# Side-chain substitutions in a nanobody against an HPt domain-containing protein

The site on this HPt domain-containing protein from an Actinomycetes bacterium poses a mixed chemical problem: nonpolar helical surface lies among acidic and basic side chains. A binder must cover the nonpolar part without leaving charges unpaired. All structures and binding outcomes here are computed, and none is measured.

Target sequence: MTRRRAQESAAVQAHITRRQDDLLARAMTMLADCPDDTLPAQVHRLVGTLGTYQLMEASALMRACEGDLQGSGPPPREVAVIRRTTLTSLSEIVAARGAYHEGTSPQ

Starting nanobody: DVQLQESGGGLVQAGGSLRLSCAASGSGSTFIRQGWWRQAPGKEREFVARIDIRGNKDLADSVKGRFTISIDSAENTLALQMNRLKPEDTAVYYCFAKNVDDYWGQGTQVTVSS

Computed backbone of the complex, before any changes:
Amino acid sequence: MTRRRAQESAAVQAHITRRQDDLLARAMTMLADCPDDTLPAQVHRLVGTLGTYQLMEASALMRACEGDLQGSGPPPREVAVIRRTTLTSLSEIVAARGAYHEGTSPQ
Amino acid sequence: DVQLQESGGGLVQAGGSLRLSCAASGSGSTFIRQGWWRQAPGKEREFVARIDIRGNKDLADSVKGRFTISIDSAENTLALQMNRLKPEDTAVYYCFAKNVDDYWGQGTQVTVSS
Repeated sequence: MTRRRAQESAAVQAHITRRQDDLLARAMTMLADCPDDTLPAQVHRLVGTLGTYQLMEASALMRACEGDLQGSGPPPREVAVIRRTTLTSLSEIVAARGAYHEGTSPQ
Repeated sequence: DVQLQESGGGLVQAGGSLRLSCAASGSGSTFIRQGWWRQAPGKEREFVARIDIRGNKDLADSVKGRFTISIDSAENTLALQMNRLKPEDTAVYYCFAKNVDDYWGQGTQVTVSS
């Protein structure tokens, strides 16, 4: 493999990682901010989008959240619990991802 | 169950500097927005500075160029560096953070003497 091809591959991976990190940040913001009546549609959209970016654990988390929101909708108190629980789990996924990246950083 | 604690307030002469810090304790929730608001006597609470989870910063026009907001990732603390302080900056400064819920600190007094 040439040096140029290795640099191009590293640039592609850096772009993918940045897009993944941005998408995870947007997902957390949505869970915290989104109105209750739009939340199921936004969660549904994120299941697919996260899967497309190969964020499979986060996508599975959104699918579980989608299931919890099914039907005529849970009452507002239960929606808040679902948001909080989902946001906590998503935050743990993001933290584990950041710890992996920082574990290779020079001291 | 998050608690916010401000520190770094006090008395300073006009033209001086102060650094405020805000530490969060309790559950390990990630905040999607954090910031600073202030309230002078007889006035409504006003926005000072905000930083979101993507690192985007916004500052009130009255403090742009003088104040800097940041997060110390090693200590997981929110900071406000206040330079070239004016008597008009005298207020109680409140730390704010949001996840699903909103959290406010109890405030720290900043007094700028002429």

Numbering runs sequentially along each chain, not by an antibody scheme, and every substitution is in the binder. Initially, binder Ile32 (CDR1) and Ile53 (CDR2) share target Met28, while binder Val100 (CDR3) lies against target Arg83 and Arg84. Binder Arg33, Arg54 and Asp101 form salt bridges with target Asp33, Asp22 and Arg84, respectively.

## Round 1: Ile32→Val

As a variant of the starting design, Ile32→Val is predicted to be an equally effective binder. Both β-branched side chains cover target Met28, Thr29 and Ala32, so isoleucine's extra carbon appears dispensable. The starting design is retained.

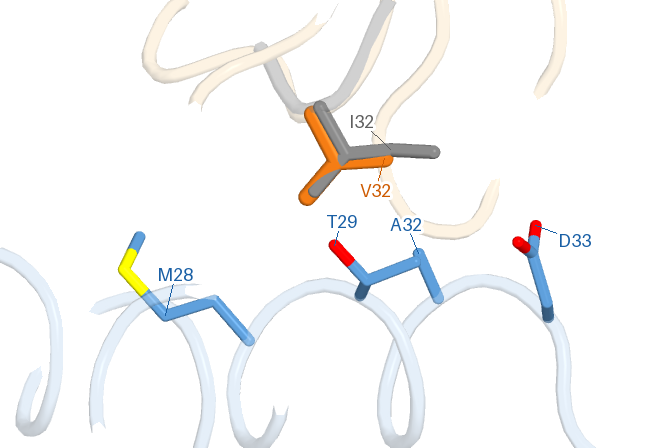
Ile32→Val beside target Met28, Thr29, Ala32 and Asp33, with the old side chain gray, the new one orange and target residues blue. The close-ups each come from a single predicted structure, whose polar contacts are dashed; the text goes by what most predictions agree on, which may be fewer bonds.

## Round 2: Ser29→Pro and Thr30→Ile

For Ser29→Pro with Thr30→Ile, the model expects binding to rise. Both CDR1 residues previously only grazed the target. Pro29 now rests on target Leu87 and Thr88, while Ile30 meets target Ser91 and Val94 and hydrogen-bonds to that serine through its backbone. Nonpolar side chains plausibly suit this helix face better than hydroxyls. Both substitutions are carried forward.

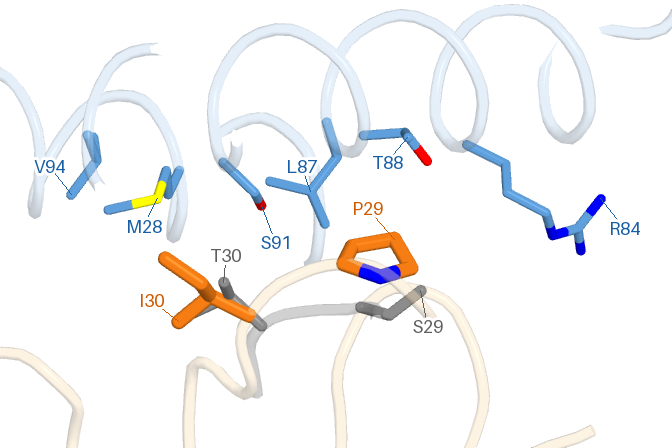
Ser29→Pro and Thr30→Ile near target Leu87, Thr88, Ser91 and Val94.

## Round 3: Gln34→Ile

The Gln34→Ile change in CDR1 seems to help predicted binding. Glutamine had no stable contact, and isoleucine only brushes target Gly103 and Thr104, so the benefit may be indirect. The pose shifts: binder Val2 reaches target Pro106, and binder Ile30 trades packing on target Ser91 for Ala95 and Thr104. Ile34 is kept.

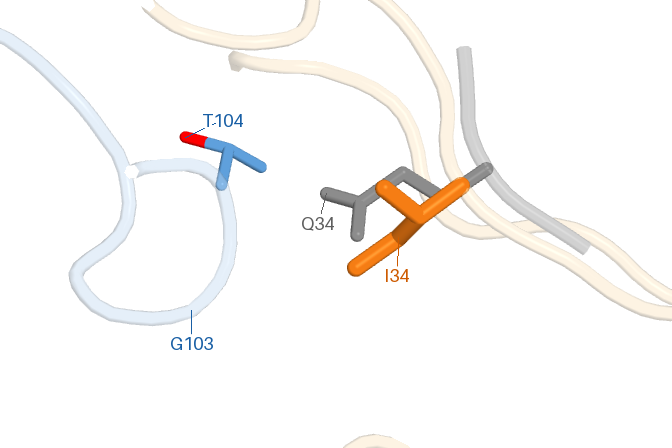
Gln34→Ile beside target Gly103 and Thr104.

## Round 4: Gly26→Ser and Asn99→Phe

There is reason to expect that Gly26→Ser with Asn99→Phe weakens binding. Ser26 in CDR1 loses glycine's faint contact with target Pro106 and Gln107. In CDR3, Phe99 lies against target Leu87, Thr88 and Ser91, where asparagine only skimmed Ala32 and Leu87. However, the pose moves and binder Val2, Pro29 and Ile30 lose interactions, which may outweigh the new packing. Neither substitution is kept.

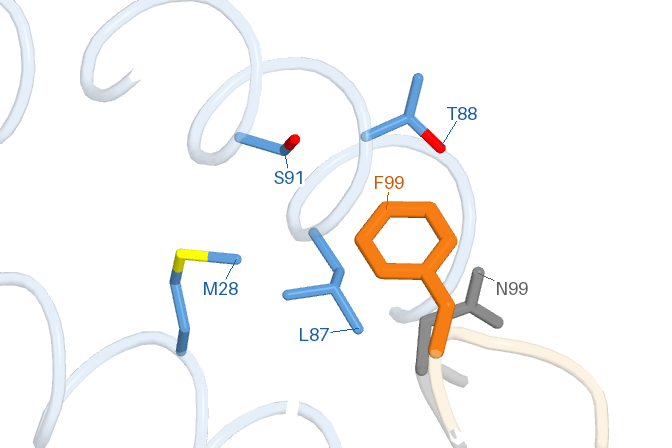
Asn99→Phe near target Met28, Leu87, Thr88 and Ser91.

## Round 5: Ile53→Leu

The predicted verdict on Ile53→Leu is an impaired binder. Leucine keeps contact with target Ala25 and Met28 but loses target Tyr100 and a backbone-to-backbone hydrogen bond with target His101. The two residues are isomers, so branching probably matters here. Ile53 stays.

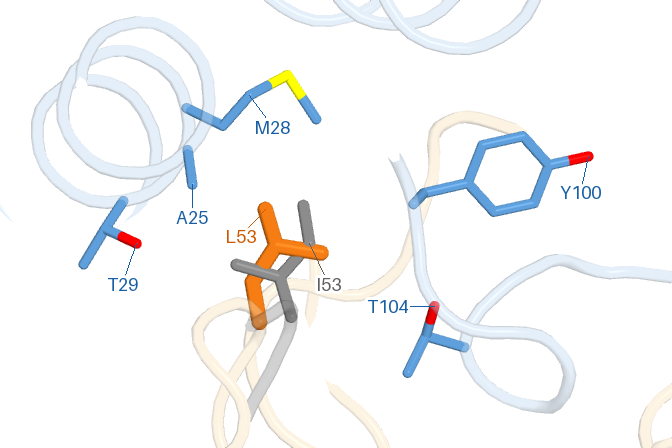
Ile53→Leu near target Ala25, Met28 and Tyr100.

## Round 6: Arg33→Asn and Arg54→Ser

Relative to the best design so far, the variant with Arg33→Asn and Arg54→Ser is predicted to be a far weaker binder. No reliable pose emerges. The arginines paired with target Asp33 and Asp22, and short neutral residues cannot form those salt bridges. That loss probably outweighs any relief from removing binder Arg54's charge near target Arg26. Both arginines stay, their separate contributions unresolved.

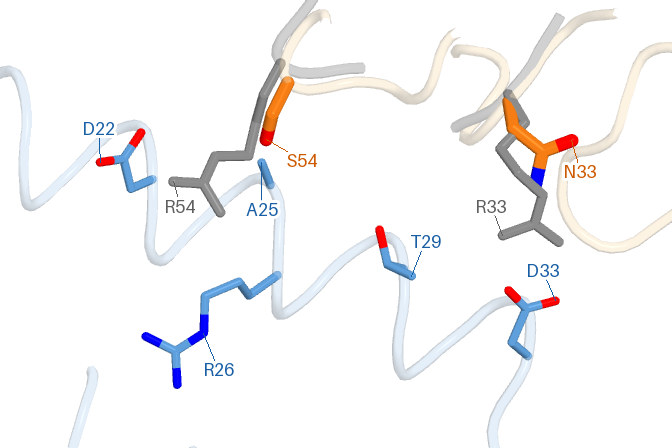
Arg33→Asn and Arg54→Ser near target Asp22, Arg26 and Asp33.

## Round 7: Ile32→Leu and Asn99→Val

For Ile32→Leu with Asn99→Val, the model expects binding to fall sharply. Leu32 keeps target Met28 but exchanges Thr29 and Ala32 for Leu87, and Val99 loses asparagine's slight contacts. The pose shifts, costing the same binder Val2, Pro29 and Ile30 interactions as in round 4. Either substitution could be responsible, and both are discarded.

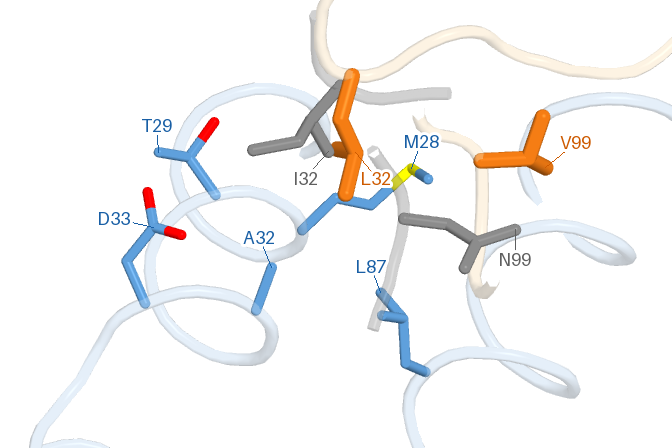
Ile32→Leu and Asn99→Val near target Met28, Thr29, Ala32 and Leu87.

## Round 8: Ile32→Val and Asn99→Asp

Combining Ile32→Val with Asn99→Asp seems to improve predicted binding. Val32 preserves the contacts with target Met28, Thr29 and Ala32. Asp99 turns a barely engaged position into a salt bridge with target Arg84, which also gains a hydrogen bond from binder Tyr103. Since Val32 alone was neutral in round 1, albeit in an earlier design, the new charge is the likelier cause. Both are carried forward.

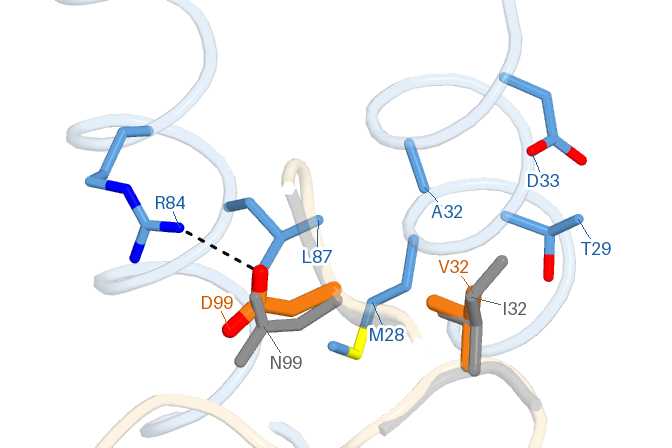
Ile32→Val and Asn99→Asp near target Met28, Thr29, Ala32 and Arg84.

## Round 9: Ile53→Leu and Asp58→Glu

Ile53→Leu with Asp58→Glu can be expected to make binding weaker. Leu53 again loses target Tyr100 and His101, while CDR2 position 58 makes no lasting contact as either acid. Binder Ile30 also leaves target Ala95, and binder Arg54 leaves target Asp21. Round 5 points to leucine as the probable cause. Neither is kept.

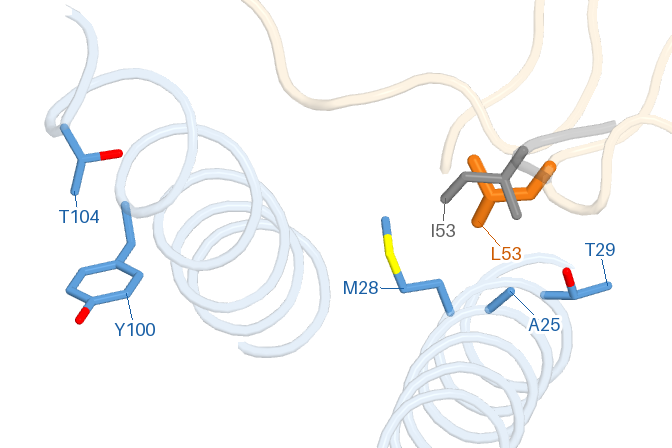
Ile53→Leu beside target Ala25, Met28 and Tyr100.

## Round 10: Ile34→Gln and Asp99→Asn

The variant with Ile34→Gln and Asp99→Asn is judged a poorer binder in the prediction. These reversions remove Ile34's packing on target Thr104 and Asp99's salt bridge with target Arg84. In the shifted pose, binder Ile30 loses target Ala95, Tyr100 and Thr104, and binder Arg54 approaches the like-charged target Arg26. The result agrees with rounds 3 and 8, and Ile34 and Asp99 remain.

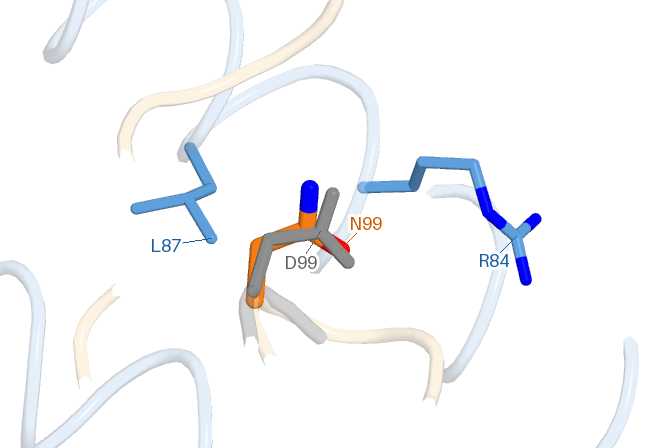
Asp99→Asn beside target Arg84 and Leu87.

## Round 11: Ile34→Tyr

Compared with the best design so far, Ile34→Tyr is predicted to bind far more weakly. Tyrosine loses target Thr104 and finds no replacement. Binder Pro29 leaves target Leu87, binder Ile30 loses target Ala95 and the Ser91 hydrogen bond, and binder Arg54 presses against target Arg26. The ring may be too bulky to let CDR1 seat properly. Ile34 stays.

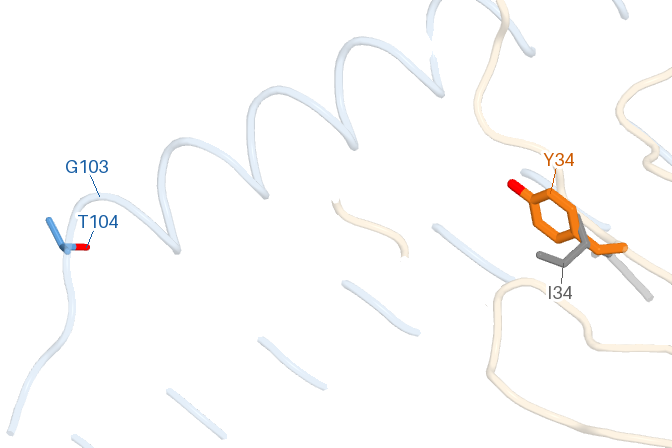
Ile34→Tyr near target Gly103 and Thr104.

## Round 12: Ile53→Leu

For Ile53→Leu alone in the current design, the model expects binding to fall. Target Tyr100 and His101 are lost once more. Binder Phe31 and Ile34 also stop packing on target Thr104, and binder Ile30 on target Ala95, suggesting that Ile53 helps CDR1 hold its contacts. The substitution is rejected.

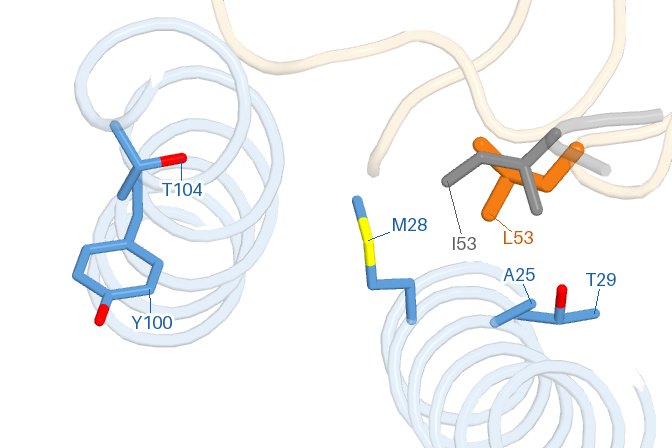
Ile53→Leu near target Met28, Tyr100 and Thr104.

## Round 13: Pro29→Thr and Ile34→Ala

The pairing of Pro29→Thr with Ile34→Ala seems to hurt predicted binding. Thr29 keeps target Leu87, but Ala34 no longer reaches target Thr104. The pose moves: binder Ile30 loses target Tyr100 and Thr104, binder Phe31 loses its backbone hydrogen bond to that threonine, and binder Arg54 crowds target Arg26. The resemblance to rounds 10 and 11 implicates position 34 without isolating it. Neither is kept.

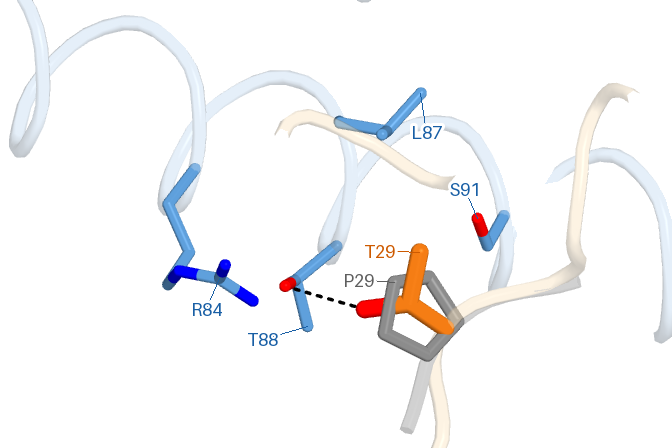
Pro29→Thr beside target Leu87 and Thr88.

## Round 14: Gly28→Val and Phe31→His

There is reason to expect that Gly28→Val with Phe31→His in CDR1 makes binding much weaker. The model cannot place this binder with confidence. Gly28 lay just within reach of target Pro106, while Phe31 covered target Thr104, Ser105 and Pro106. Histidine is more polar and valine restricts the backbone, so either could disturb this patch. Both are discarded.

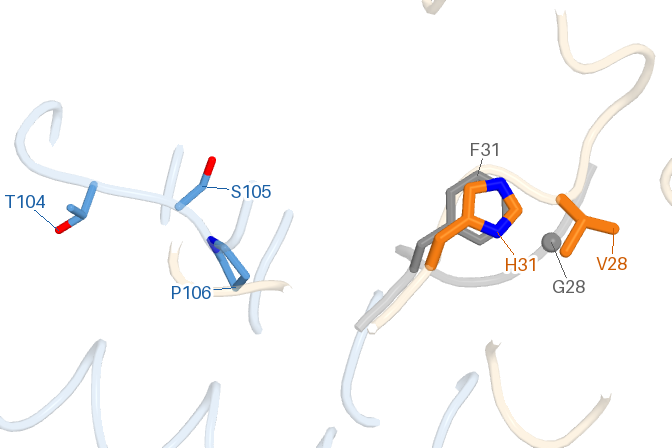
Gly28→Val and Phe31→His near target Thr104, Ser105 and Pro106.

## Round 15: Phe31→Gly

The computed verdict on Phe31→Gly is a severely impaired binder, again without a dependable pose. Glycine removes the ring that covered target Thr104, Ser105 and Pro106, and its flexibility may undermine the backbone hydrogen bond to target Thr104. This single substitution shows how strongly the prediction depends on Phe31, which stays.

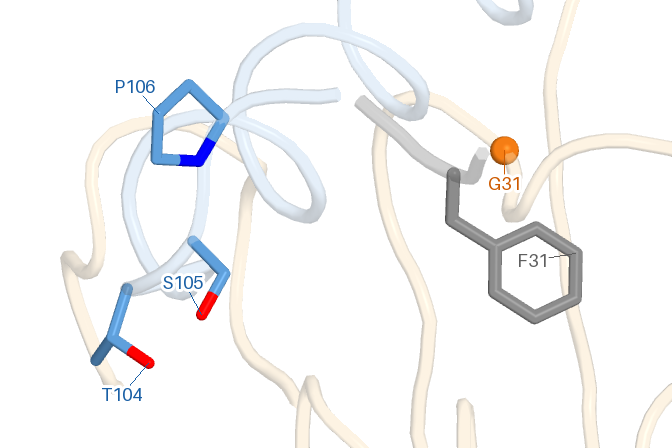
Phe31→Gly beside target Thr104, Ser105 and Pro106.

## Round 16: Ile30→Trp

As a variant of the best design so far, Ile30→Trp is predicted to be a much weaker binder. Tryptophan spreads across target Ser91, Ala95, Tyr100, Ser105 and Pro106, but gives up target Val94, Thr104 and the Ser91 hydrogen bond. Binder Val32 loses target Thr29, and framework Ile71 loses target His101. The large ring probably displaces its neighbors. Ile30 is retained.

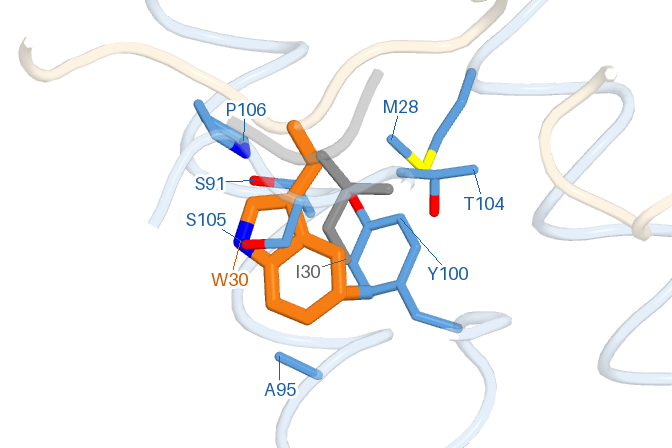
Ile30→Trp among target Ser91, Ala95, Tyr100, Ser105 and Pro106.

## Round 17: Ile30→Phe and Asp99→Arg

For Ile30→Phe with Asp99→Arg, the model expects binding to decline. Phe30 keeps target Val94, Ala95 and the Ser91 hydrogen bond, but swaps target Tyr100 and Thr104 for Met28 and Ser105. Arg99 cannot pair with the equally positive target Arg84. Binder Ile53 and Ile71 both lose target His101. Bulk and charge reversal may each contribute, and neither substitution is kept.

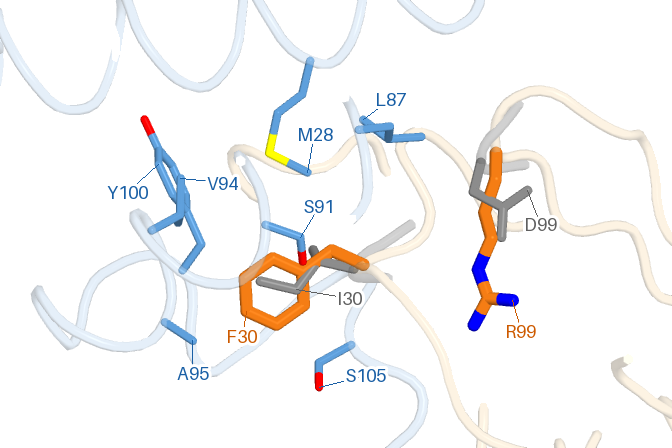
Ile30→Phe and Asp99→Arg near target Met28, Leu87, Ser91, Val94 and Ala95.

## Round 18: Pro29→Ala

The Pro29→Ala change seems to do little to predicted binding. Alanine replaces packing on target Leu87 with glancing contacts on target Arg84, Leu87, Ser91 and Pro106. Proline's ring thus appears inessential, hinting that Ile30 supplied more of the round 2 gain. Pro29 remains.

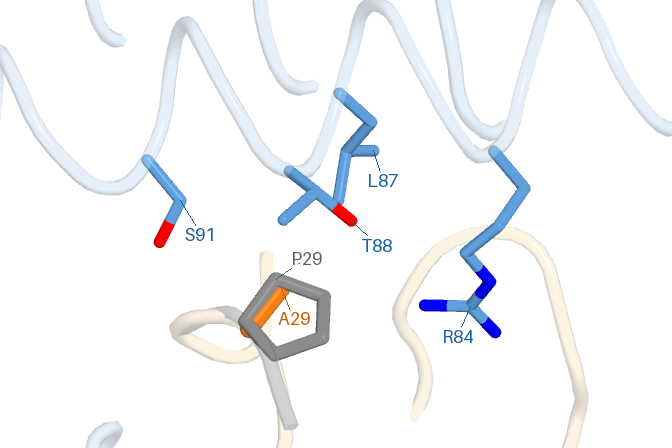
Pro29→Ala near target Arg84, Leu87 and Ser91.

## Final design

The best design overall comes from round 8 and carries Ser29→Pro, Thr30→Ile, Ile32→Val, Gln34→Ile and Asn99→Asp. It has a confidently modelled interface and is predicted to bind far better than the start.

Final sequence: DVQLQESGGGLVQAGGSLRLSCAASGSGPIFVRIGWWRQAPGKEREFVARIDIRGNKDLADSVKGRFTISIDSAENTLALQMNRLKPEDTAVYYCFAKDVDDYWGQGTQVTVSS

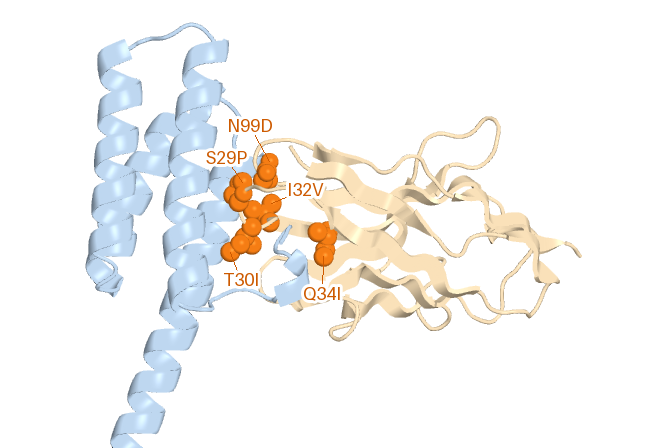
The final complex, with the target pale blue, the binder pale orange and side chains that differ from the start as orange spheres.

## What the target wants from a binder

The predictions favor a closely fitted nonpolar CDR1. Binder Ile30 sits among target Val94, Ala95, Tyr100 and Thr104, binder Phe31 covers target Thr104 to Pro106, and both add backbone hydrogen bonds. Isoleucine is preferred at binder position 34, beside target Thr104, and at 53, spanning target Met28 and Tyr100. Binder position 32 accepts valine or isoleucine, and 29 accepts proline or alanine.

They also favor complementary charges: binder Arg33 and Arg54 facing target Asp33 and Asp22, and binder Asp99 joining Asp101 at target Arg84.

In the binder, the predictions disfavor tryptophan at 30, glycine at 31, tyrosine or glutamine at 34, leucine at 53 and removal of both arginines. Designs that replace Asp99 or put phenylalanine at 30 also fare worse, though only paired substitutions test them. Added bulk is a poor trade where it costs the backbone hydrogen bonds and neighboring contacts.